The target is thymidylate kinase from Eubacteriales: MQAKGKFIVLEGIDGSGKGTQIERLKVYLETVCGVKTILTREPSQGPLGTTIRQVLSGRINGVGDNCLALLFAADRLDHNNNLVIPALEQGNYVICDRYLWSSFAYQGMKNDESWIGEINQYAVKPDLTLFIKVSPETSLKRIAAGRFQTEIFENSETLRHVADNYQKLYKQWQKNGEPVVEINGEKEPELVQKDIIAAFQLYFPE

The starting design is a minibinder of 71 residues: METKYYKLSEEEIKAIKAKAFEALRRLAFGDPRALIGLAFLMDDLEADPDNVSDELLENIDAFVESVKRSR

The two are predicted to dock like this:
């Protein structure tokens, strides 16, 4: 019987460098570890993920904050059933860009945290969560390419709130013994990659 | 008509991101919904720059317009 693959998730605010590190990790897993690796992200490419994108773009109006949280939870379960679980059962590793922590970090600003936990209780648990941490200032610099006025940096309170929510999640989940690692995303990409590979090897020492 | 796909250069990706971010700066940067939209649509843009769908570009344009109309 072939062993199931591992489900790895990268979390962090926009501009954290997650996309770069996901691609590097896939290359490492395939070329060094010899395991086939599937990249995915949430919202998924399925019908519920498509609907979420239309809501976020404003093409669909009138969707309240709790309805949006439910859409993300539903998309997650659909994504689990139609992509993640089948890929893992075939022995593939799966790397997912954004997962459950994004629901807490973003949806938790407008929804009860306990309820977000309840609507997501059947989501597949990752074998490892990599939290790529950057400051809101670093995030803004990376996103906007340095055409910032001082007032933009001073008015980033929501981004700071999301960053604080990720930090709180990391501390809580680490304390509970969940497989989570904080990665300093401020470093150069090669050094961030080195830290991610070390975290991977710690949890999967083969 | 079927979905068309485009290959975007790093400069084109950066320009699209700057446009979306500048829209947020004007009115909606403190809005959690707009921050979510920015984060996740930019993830889509960066996920496969060699195959950017016209639907994604339309969603980003709608996002920018929606943010501008938002209060």
């Amino acid at each position: 019987m072939q062993a199931k693959g591992k489900f790895i998730v990268l979390e962090g605010i926009d501009g954290s460098g997650k996309g770069t590190q996901i691609e590097r990790l896939k290359v490492y897993l395939e070329t060094v570890c010899g395991v086939k690796t599937i990249l995915t992200r949430e919202p998924s490419q399925g019908p519920l993920g498509t609907t979420i994108r239309q809501v976020l773009s404003g093409r669909i109006n009138g969707v309240g904050d709790n309805c949006l949280a439910l859409l993300f939870a539903a998309d997650r379960l659909d994504h689990n059933n139609n992509l993640v679980i089948p890929a893992l059962e075939q022995g593939n590793y799966v790397i997912c860009d954004r997962y459950l922590w994004s629901s807490f970090a973003y949806q938790g600003m407008k929804n009860d945290e306990s309820w977000i936990g309840e609507i997501n209780q059947y989501a597949v648990k990752p074998d490892l969560t990599l939290f790529i941490k950057v400051s809101p200032e670093t995030s803004l610099k990376r996103i906007a390419a340095g055409r910032f006025q001082t007032e933009i940096f001073e008015n980033s309170e929501t981004l700071r709130h999301v960053a604080d929510n990720y930090q709180k999640l990391y501390k809580q989940w680490q304390k509970n013994g969940e497989p989570v690692v904080e990665i300093n995303g401020e470093k150069e990409p090669e050094l961030v990659q080195k830290d991610i590979i070390a975290a991977f090897q710690l949890y999967f020492p083969e | 008509m079927e979905t068309k796909y485009y290959k975007l250069s790093e400069e084109e990706i950066k320009a699209i991101k700057a446009k979306a971010f500048e829209a947020l700066r004007r009115l909606a940067f403190g809005d959690p919904r707009a921050l979510i939209g920015l984060a996740f649509l930019m993830d889509d843009l960066e996920a496969d720059p060699d195959n950017v769908s016209d639907e994604l570009l339309e969603n980003i344009d709608a996002f920018v317009e929606s943010v501008k109309r938002s209060r």

The site is mostly helical. It mixes the target's hydrophobic and aromatic side chains, such as Leu56, Phe72, Tyr106, Ile143 and Ile152, with polar ones, including Asp14, Arg41, Arg53, Arg98 and Gln107. The binder lays its second helix across the middle, with its first helix near target Ile152 and its third beside target Ser57 and Arg59. Nothing here has been measured: the structures and the effects on binding are all computed.

Q: Binder Asp44, on the second helix, forms salt bridges with target Arg41 and Arg53. What does mutating aspartate 44 to glutamine do to the strength of the complex?

A: It weakens the predicted complex, and the starting sequence remains the working design. The variant cannot be placed reliably on the target. Glutamine can form hydrogen bonds, but the two arginines probably need a negative charge.

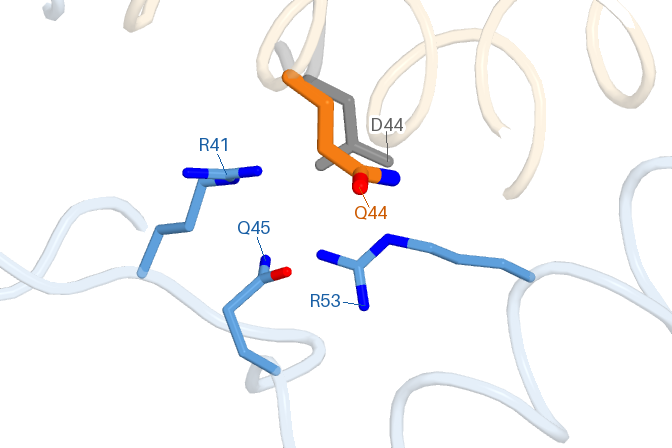
Aspartate 44 to glutamine, overlaid on the earlier pose, with the old side chain gray, the new one orange, and target Arg41, Gln45 and Arg53 blue. Only one of the repeated predictions is pictured each time, with dashes for its possible hydrogen bonds; some don't hold up in repeat predictions, and the text doesn't count them.

Q: Could you tell me whether mutating aspartate 44 to arginine, opposite the same two target arginines, improves affinity?

A: No, predicted affinity drops, and again no dependable pose emerges. Putting a positive charge here likely trades attraction for repulsion.

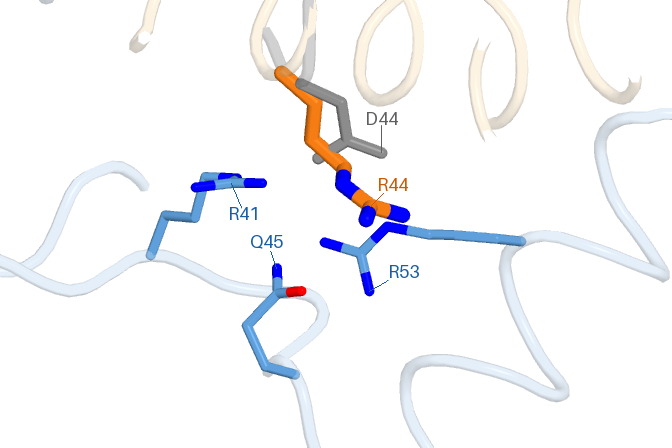
Aspartate 44 to arginine, overlaid on the earlier pose beside target Arg41, Gln45 and Arg53.

Q: Binder Asp31, in the loop before the second helix, only grazes target Thr158. Would aspartate 31 to glutamine count as an affinity-maturing mutation?

A: No, it erodes modelled affinity and leaves the binder's placement uncertain. Such a faint contact does not explain the loss. Aspartate often caps the start of a helix, so its role may be structural.

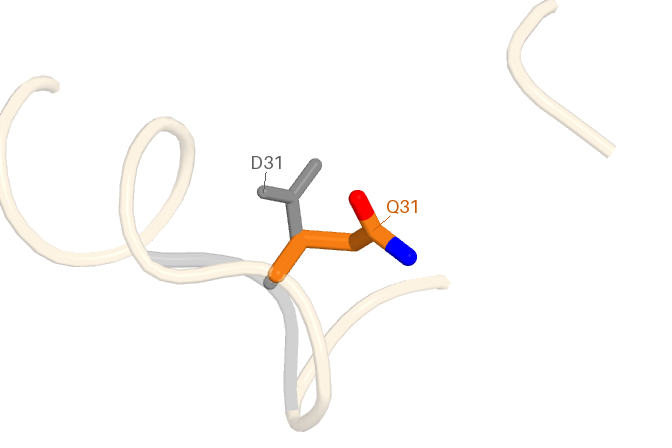
Aspartate 31 to glutamine, overlaid on the earlier pose, with no target residue near enough to draw.

Q: Binder Glu58, on the third helix, just brushes target Arg59. With glutamate 58 to tryptophan, does the binder hold more tightly than the working design?

A: No, binding is predicted to be weaker, with no clear docking arrangement. A bulky ring may suit this polar edge poorly, though the contacts offer little explanation.

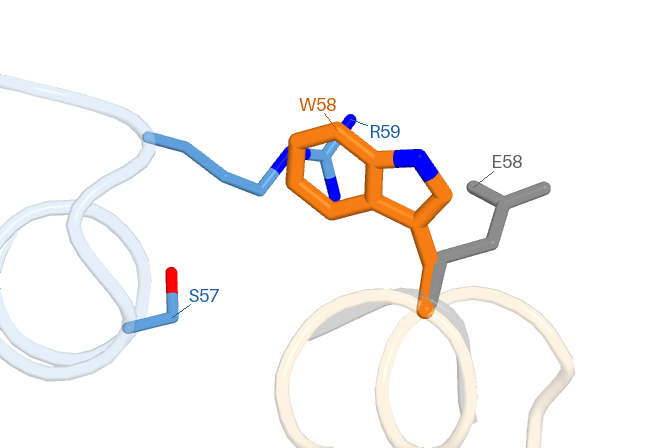
Glutamate 58 to tryptophan, overlaid on the earlier pose near target Ser57 and Arg59.

Q: Binder Ile36, on the second helix, rests against target Leu56 and Tyr106. What does isoleucine 36 to glutamate do to the strength of the complex?

A: It greatly strengthens the modelled complex, and this becomes the working design. Glu36 keeps both contacts, reaches target Phe72 and forms a hydrogen bond with target Gln107. Its methylene groups seem to preserve the packing while its carboxylate finds a partner that isoleucine cannot use.

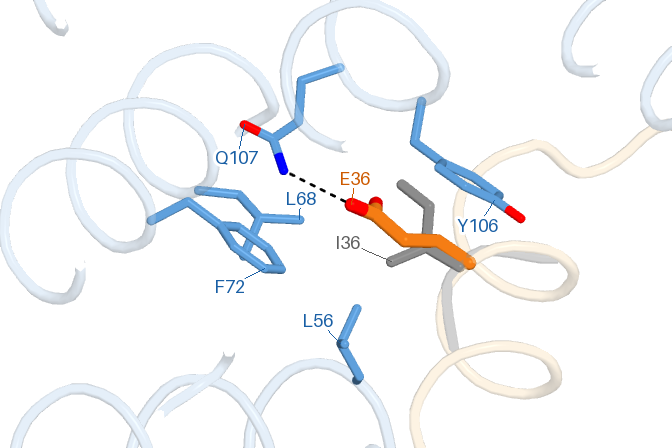
Isoleucine 36 to glutamate among target Leu56, Leu68, Phe72, Tyr106 and Gln107.

Q: One turn along, binder Phe40 nestles among target Pro43, Leu56, Phe72, Arg98 and Tyr106. Does phenylalanine 40 to lysine improve affinity?

A: No, computed affinity drops sharply, and the binder has no convincing pose. Lysine would bring a charge into largely nonpolar surroundings, close to the target's positive Arg98, and both are probably costly.

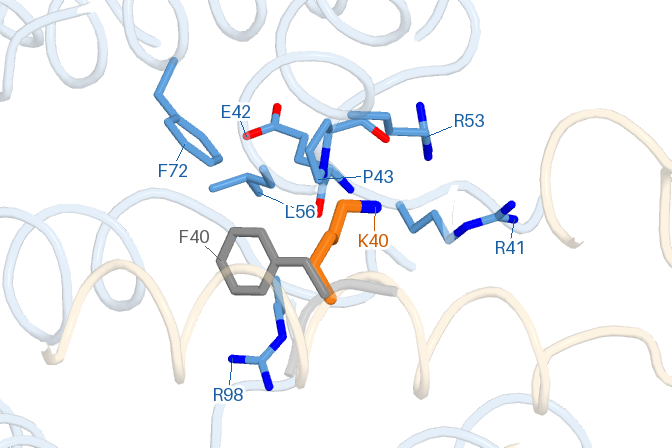
Phenylalanine 40 to lysine, overlaid on the earlier pose, with target residues including Pro43, Leu56, Phe72 and Arg98.

Q: In that same pocket, would phenylalanine 40 to isoleucine be an affinity-maturing mutation?

A: Yes, it matures predicted affinity, and Ile40 joins Glu36 in the working design. It still touches target Pro43, Phe72 and Arg98, but gives up Leu56 and Tyr106. Elsewhere, binder Ala28, Leu35 and Ala39 pick up target Asn155, Tyr106 and Asp14 respectively, while binder Glu36, Leu41 and Ala47 lose target Leu56, Ser57 and Arg41. A smaller hydrophobic side chain may let the helix settle into a better fit.

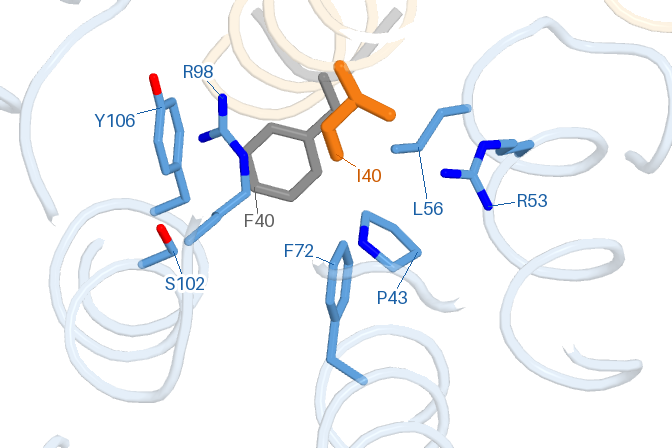
Phenylalanine 40 to isoleucine, with target residues including Pro43, Leu56, Phe72, Arg98 and Tyr106.

Q: Binder Asp31 still makes only glancing contact with target Thr158. Does a design with aspartate 31 to asparagine bind more tightly than the working design?

A: No, predicted binding is essentially unchanged, so Asp31 stays. Asparagine makes the same faint contact. Binder Phe29 gains a backbone hydrogen bond with target Thr158 while binder Ala28 loses target Asn155, shifts that may offset each other.

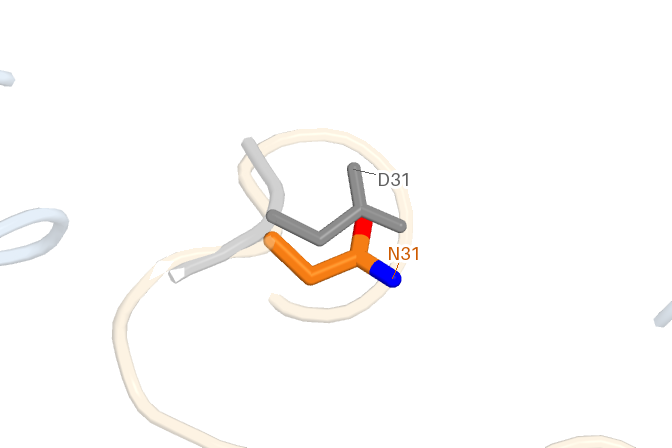
Aspartate 31 to asparagine, with no target residue close enough to show.

Q: Binder Ala62, on the third helix, lies against target Ser57 and Arg59. How does alanine 62 to leucine affect the strength of the complex?

A: Nothing notable happens to its computed strength, and the mutation is not kept. Leucine touches the same residues, while binder Glu55 loses its hydrogen bond to target Gln54 and its salt bridge with target Arg59. The extra bulk apparently brings no net benefit.

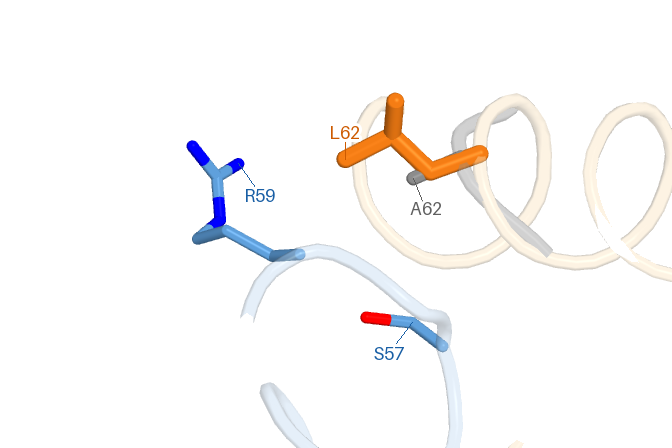
Alanine 62 to leucine beside target Ser57 and Arg59.

Q: Binder Gly30, in the loop, skims target Thr158. Binder Leu35 contacts target Tyr106, Thr158 and Leu159, and binder Ile40 contacts target Pro43, Phe72 and Arg98. Can you say whether combining glycine 30 to serine, leucine 35 to valine and isoleucine 40 to lysine improves affinity?

A: No, expected affinity falls steeply, and no trustworthy pose remains. Lys40 is the natural suspect, given how lysine fares there alone, but the other two mutations may contribute.

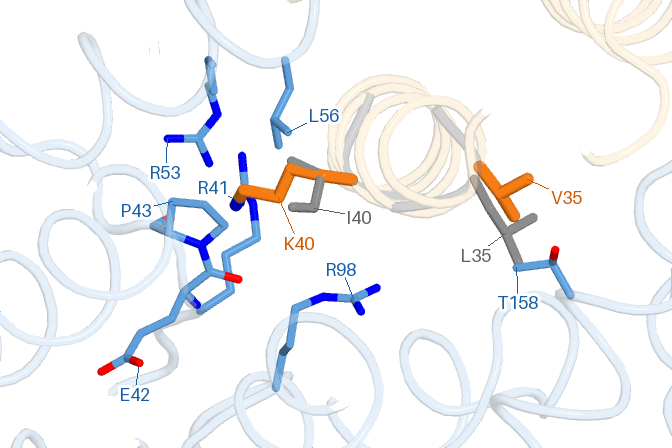
Leucine 35 to valine and isoleucine 40 to lysine, overlaid on the earlier pose, with target residues including Pro43, Arg98 and Thr158.

Q: Binder Asp43, on the second helix, forms a salt bridge with target Arg98 but sits near the like charges of target Asp14 and Asp97. Binder Glu58 now forms a salt bridge with target Arg59, and binder Gly30 still skims target Thr158. Would glycine 30 to glutamate, aspartate 43 to serine and glutamate 58 to valine together mature affinity?

A: No, modelled affinity stays flat, and the working design stands. Glu30 forms hydrogen bonds with target Thr158 and the backbone of target Glu157. Ser43 hardly reaches its charged neighbours, and Val58 touches target Arg59 without a salt bridge. Binder Phe29 also gains a backbone hydrogen bond to target Ser156, while binder Ala28 loses target Asn155. New hydrogen bonds and reduced repulsion may balance the lost salt bridges, but the effects cannot be separated.

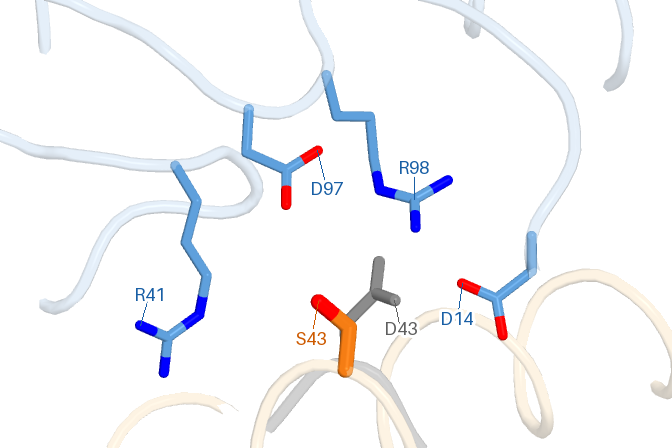
Aspartate 43 to serine among target Asp14, Arg41, Asp97 and Arg98.

Q: Binder Asp44 remains paired with target Arg41 and Arg53. Does a design with aspartate 44 to tyrosine bind more tightly than the working design?

A: No, predicted binding is far weaker, and the binder's position becomes unclear. Glutamine, arginine and tyrosine all remove the negative charge, which points to the salt bridges as the common loss.

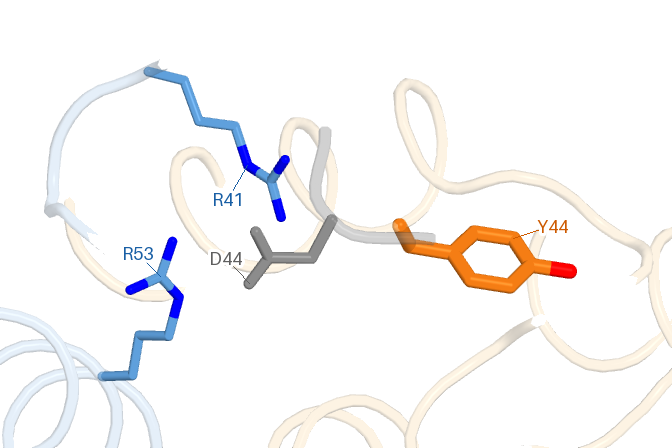
Aspartate 44 to tyrosine, overlaid on the earlier pose next to target Arg41 and Arg53.

Q: Binder Phe21, on the first helix, leans on target Ile143, Ala144 and Ile152. What does phenylalanine 21 to methionine do to the strength of the complex?

A: Nothing notable in the prediction, so Phe21 stays. Methionine covers the same residues, suggesting that this patch accepts a hydrophobic side chain with or without a ring.

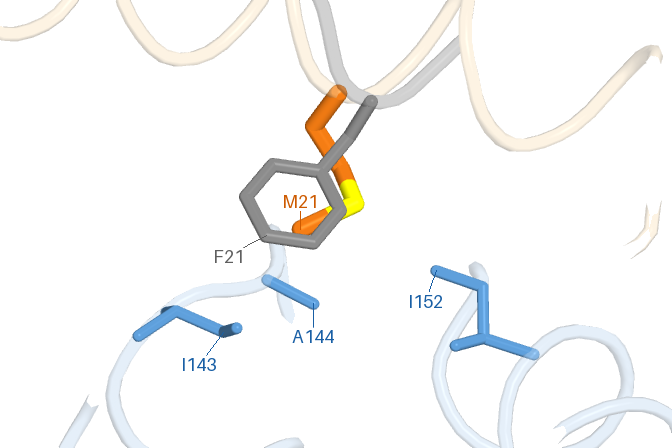
Phenylalanine 21 to methionine against target Ile143, Ala144 and Ile152.

Q: On the first helix, binder Arg25 forms a salt bridge with target Glu151 and touches target Ile152. Its neighbour Arg26 has no consistent target contact, nor does binder Leu38 on the second helix. Do arginine 25 to valine, arginine 26 to lysine and leucine 38 to tyrosine together improve affinity?

A: Yes, computed affinity improves, and all three enter the working design. Val25 keeps target Ile152, Lys26 reaches target Phe148, and Tyr38 meets target Ile143. The salt bridge goes, as does the contact between binder Ala28 and target Asn155. Broader coverage of this hydrophobic surface plausibly outweighs those losses, though no single mutation can take the credit.

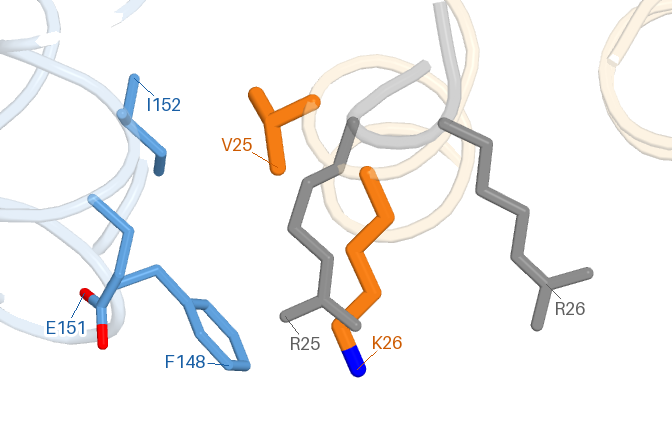
Arginine 25 to valine and arginine 26 to lysine near target Phe148, Glu151 and Ile152.

Q: In this working design, binder Asp31 again only grazes target Thr158. Would aspartate 31 to asparagine count as affinity-maturing here?

A: No, it erodes predicted affinity, and Asp31 is retained. Asparagine grazes the same residue, so the contacts do not account for the drop. The same mutation is neutral in the earlier design, which suggests that its effect depends on the surrounding sequence.

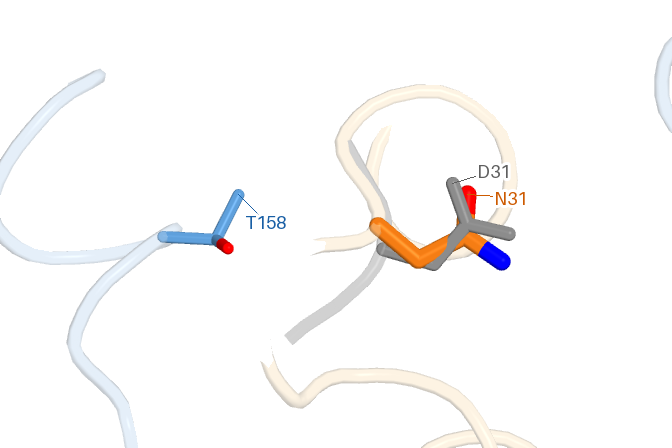
Aspartate 31 to asparagine near target Thr158.

The best design carries arginine 25 to valine, arginine 26 to lysine, isoleucine 36 to glutamate, leucine 38 to tyrosine and phenylalanine 40 to isoleucine. It is predicted to bind far better than the start, with a confidently modelled interface.

Its sequence is: METKYYKLSEEEIKAIKAKAFEALVKLAFGDPRALEGYAILMDDLEADPDNVSDELLENIDAFVESVKRSR

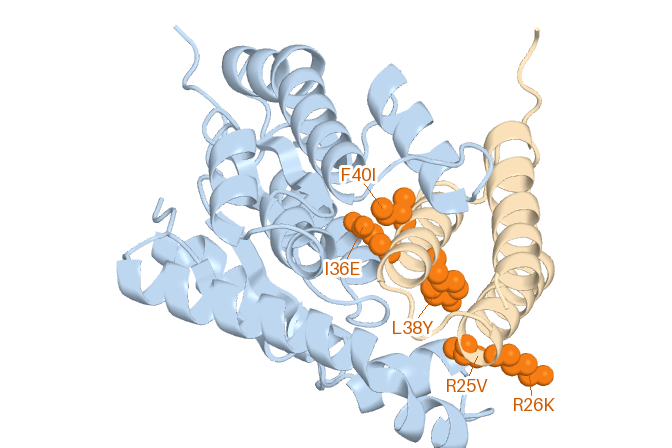
The whole final complex, with the target pale blue, the binder pale orange, and side chains that differ from the start as orange spheres.

So what does this target want? On the binder's second helix, the predictions favor glutamate at position 36 to reach target Gln107, a compact hydrophobic residue such as isoleucine at 40 against target Pro43 and Phe72, and aspartate at 44 to pair with target Arg41 and Arg53. They also favor broad packing over target Ile143, Phe148 and Ile152, supplied by phenylalanine or methionine at binder position 21 and by Val25, Lys26 and Tyr38 as a set.

On the binder's third helix, they give no reason to add bulk: leucine at 62 gains nothing, and tryptophan at 58 hurts. They favor keeping aspartate at 31 despite its slight contact. Above all, they argue against putting lysine at 40 or giving up the negative charge at 44.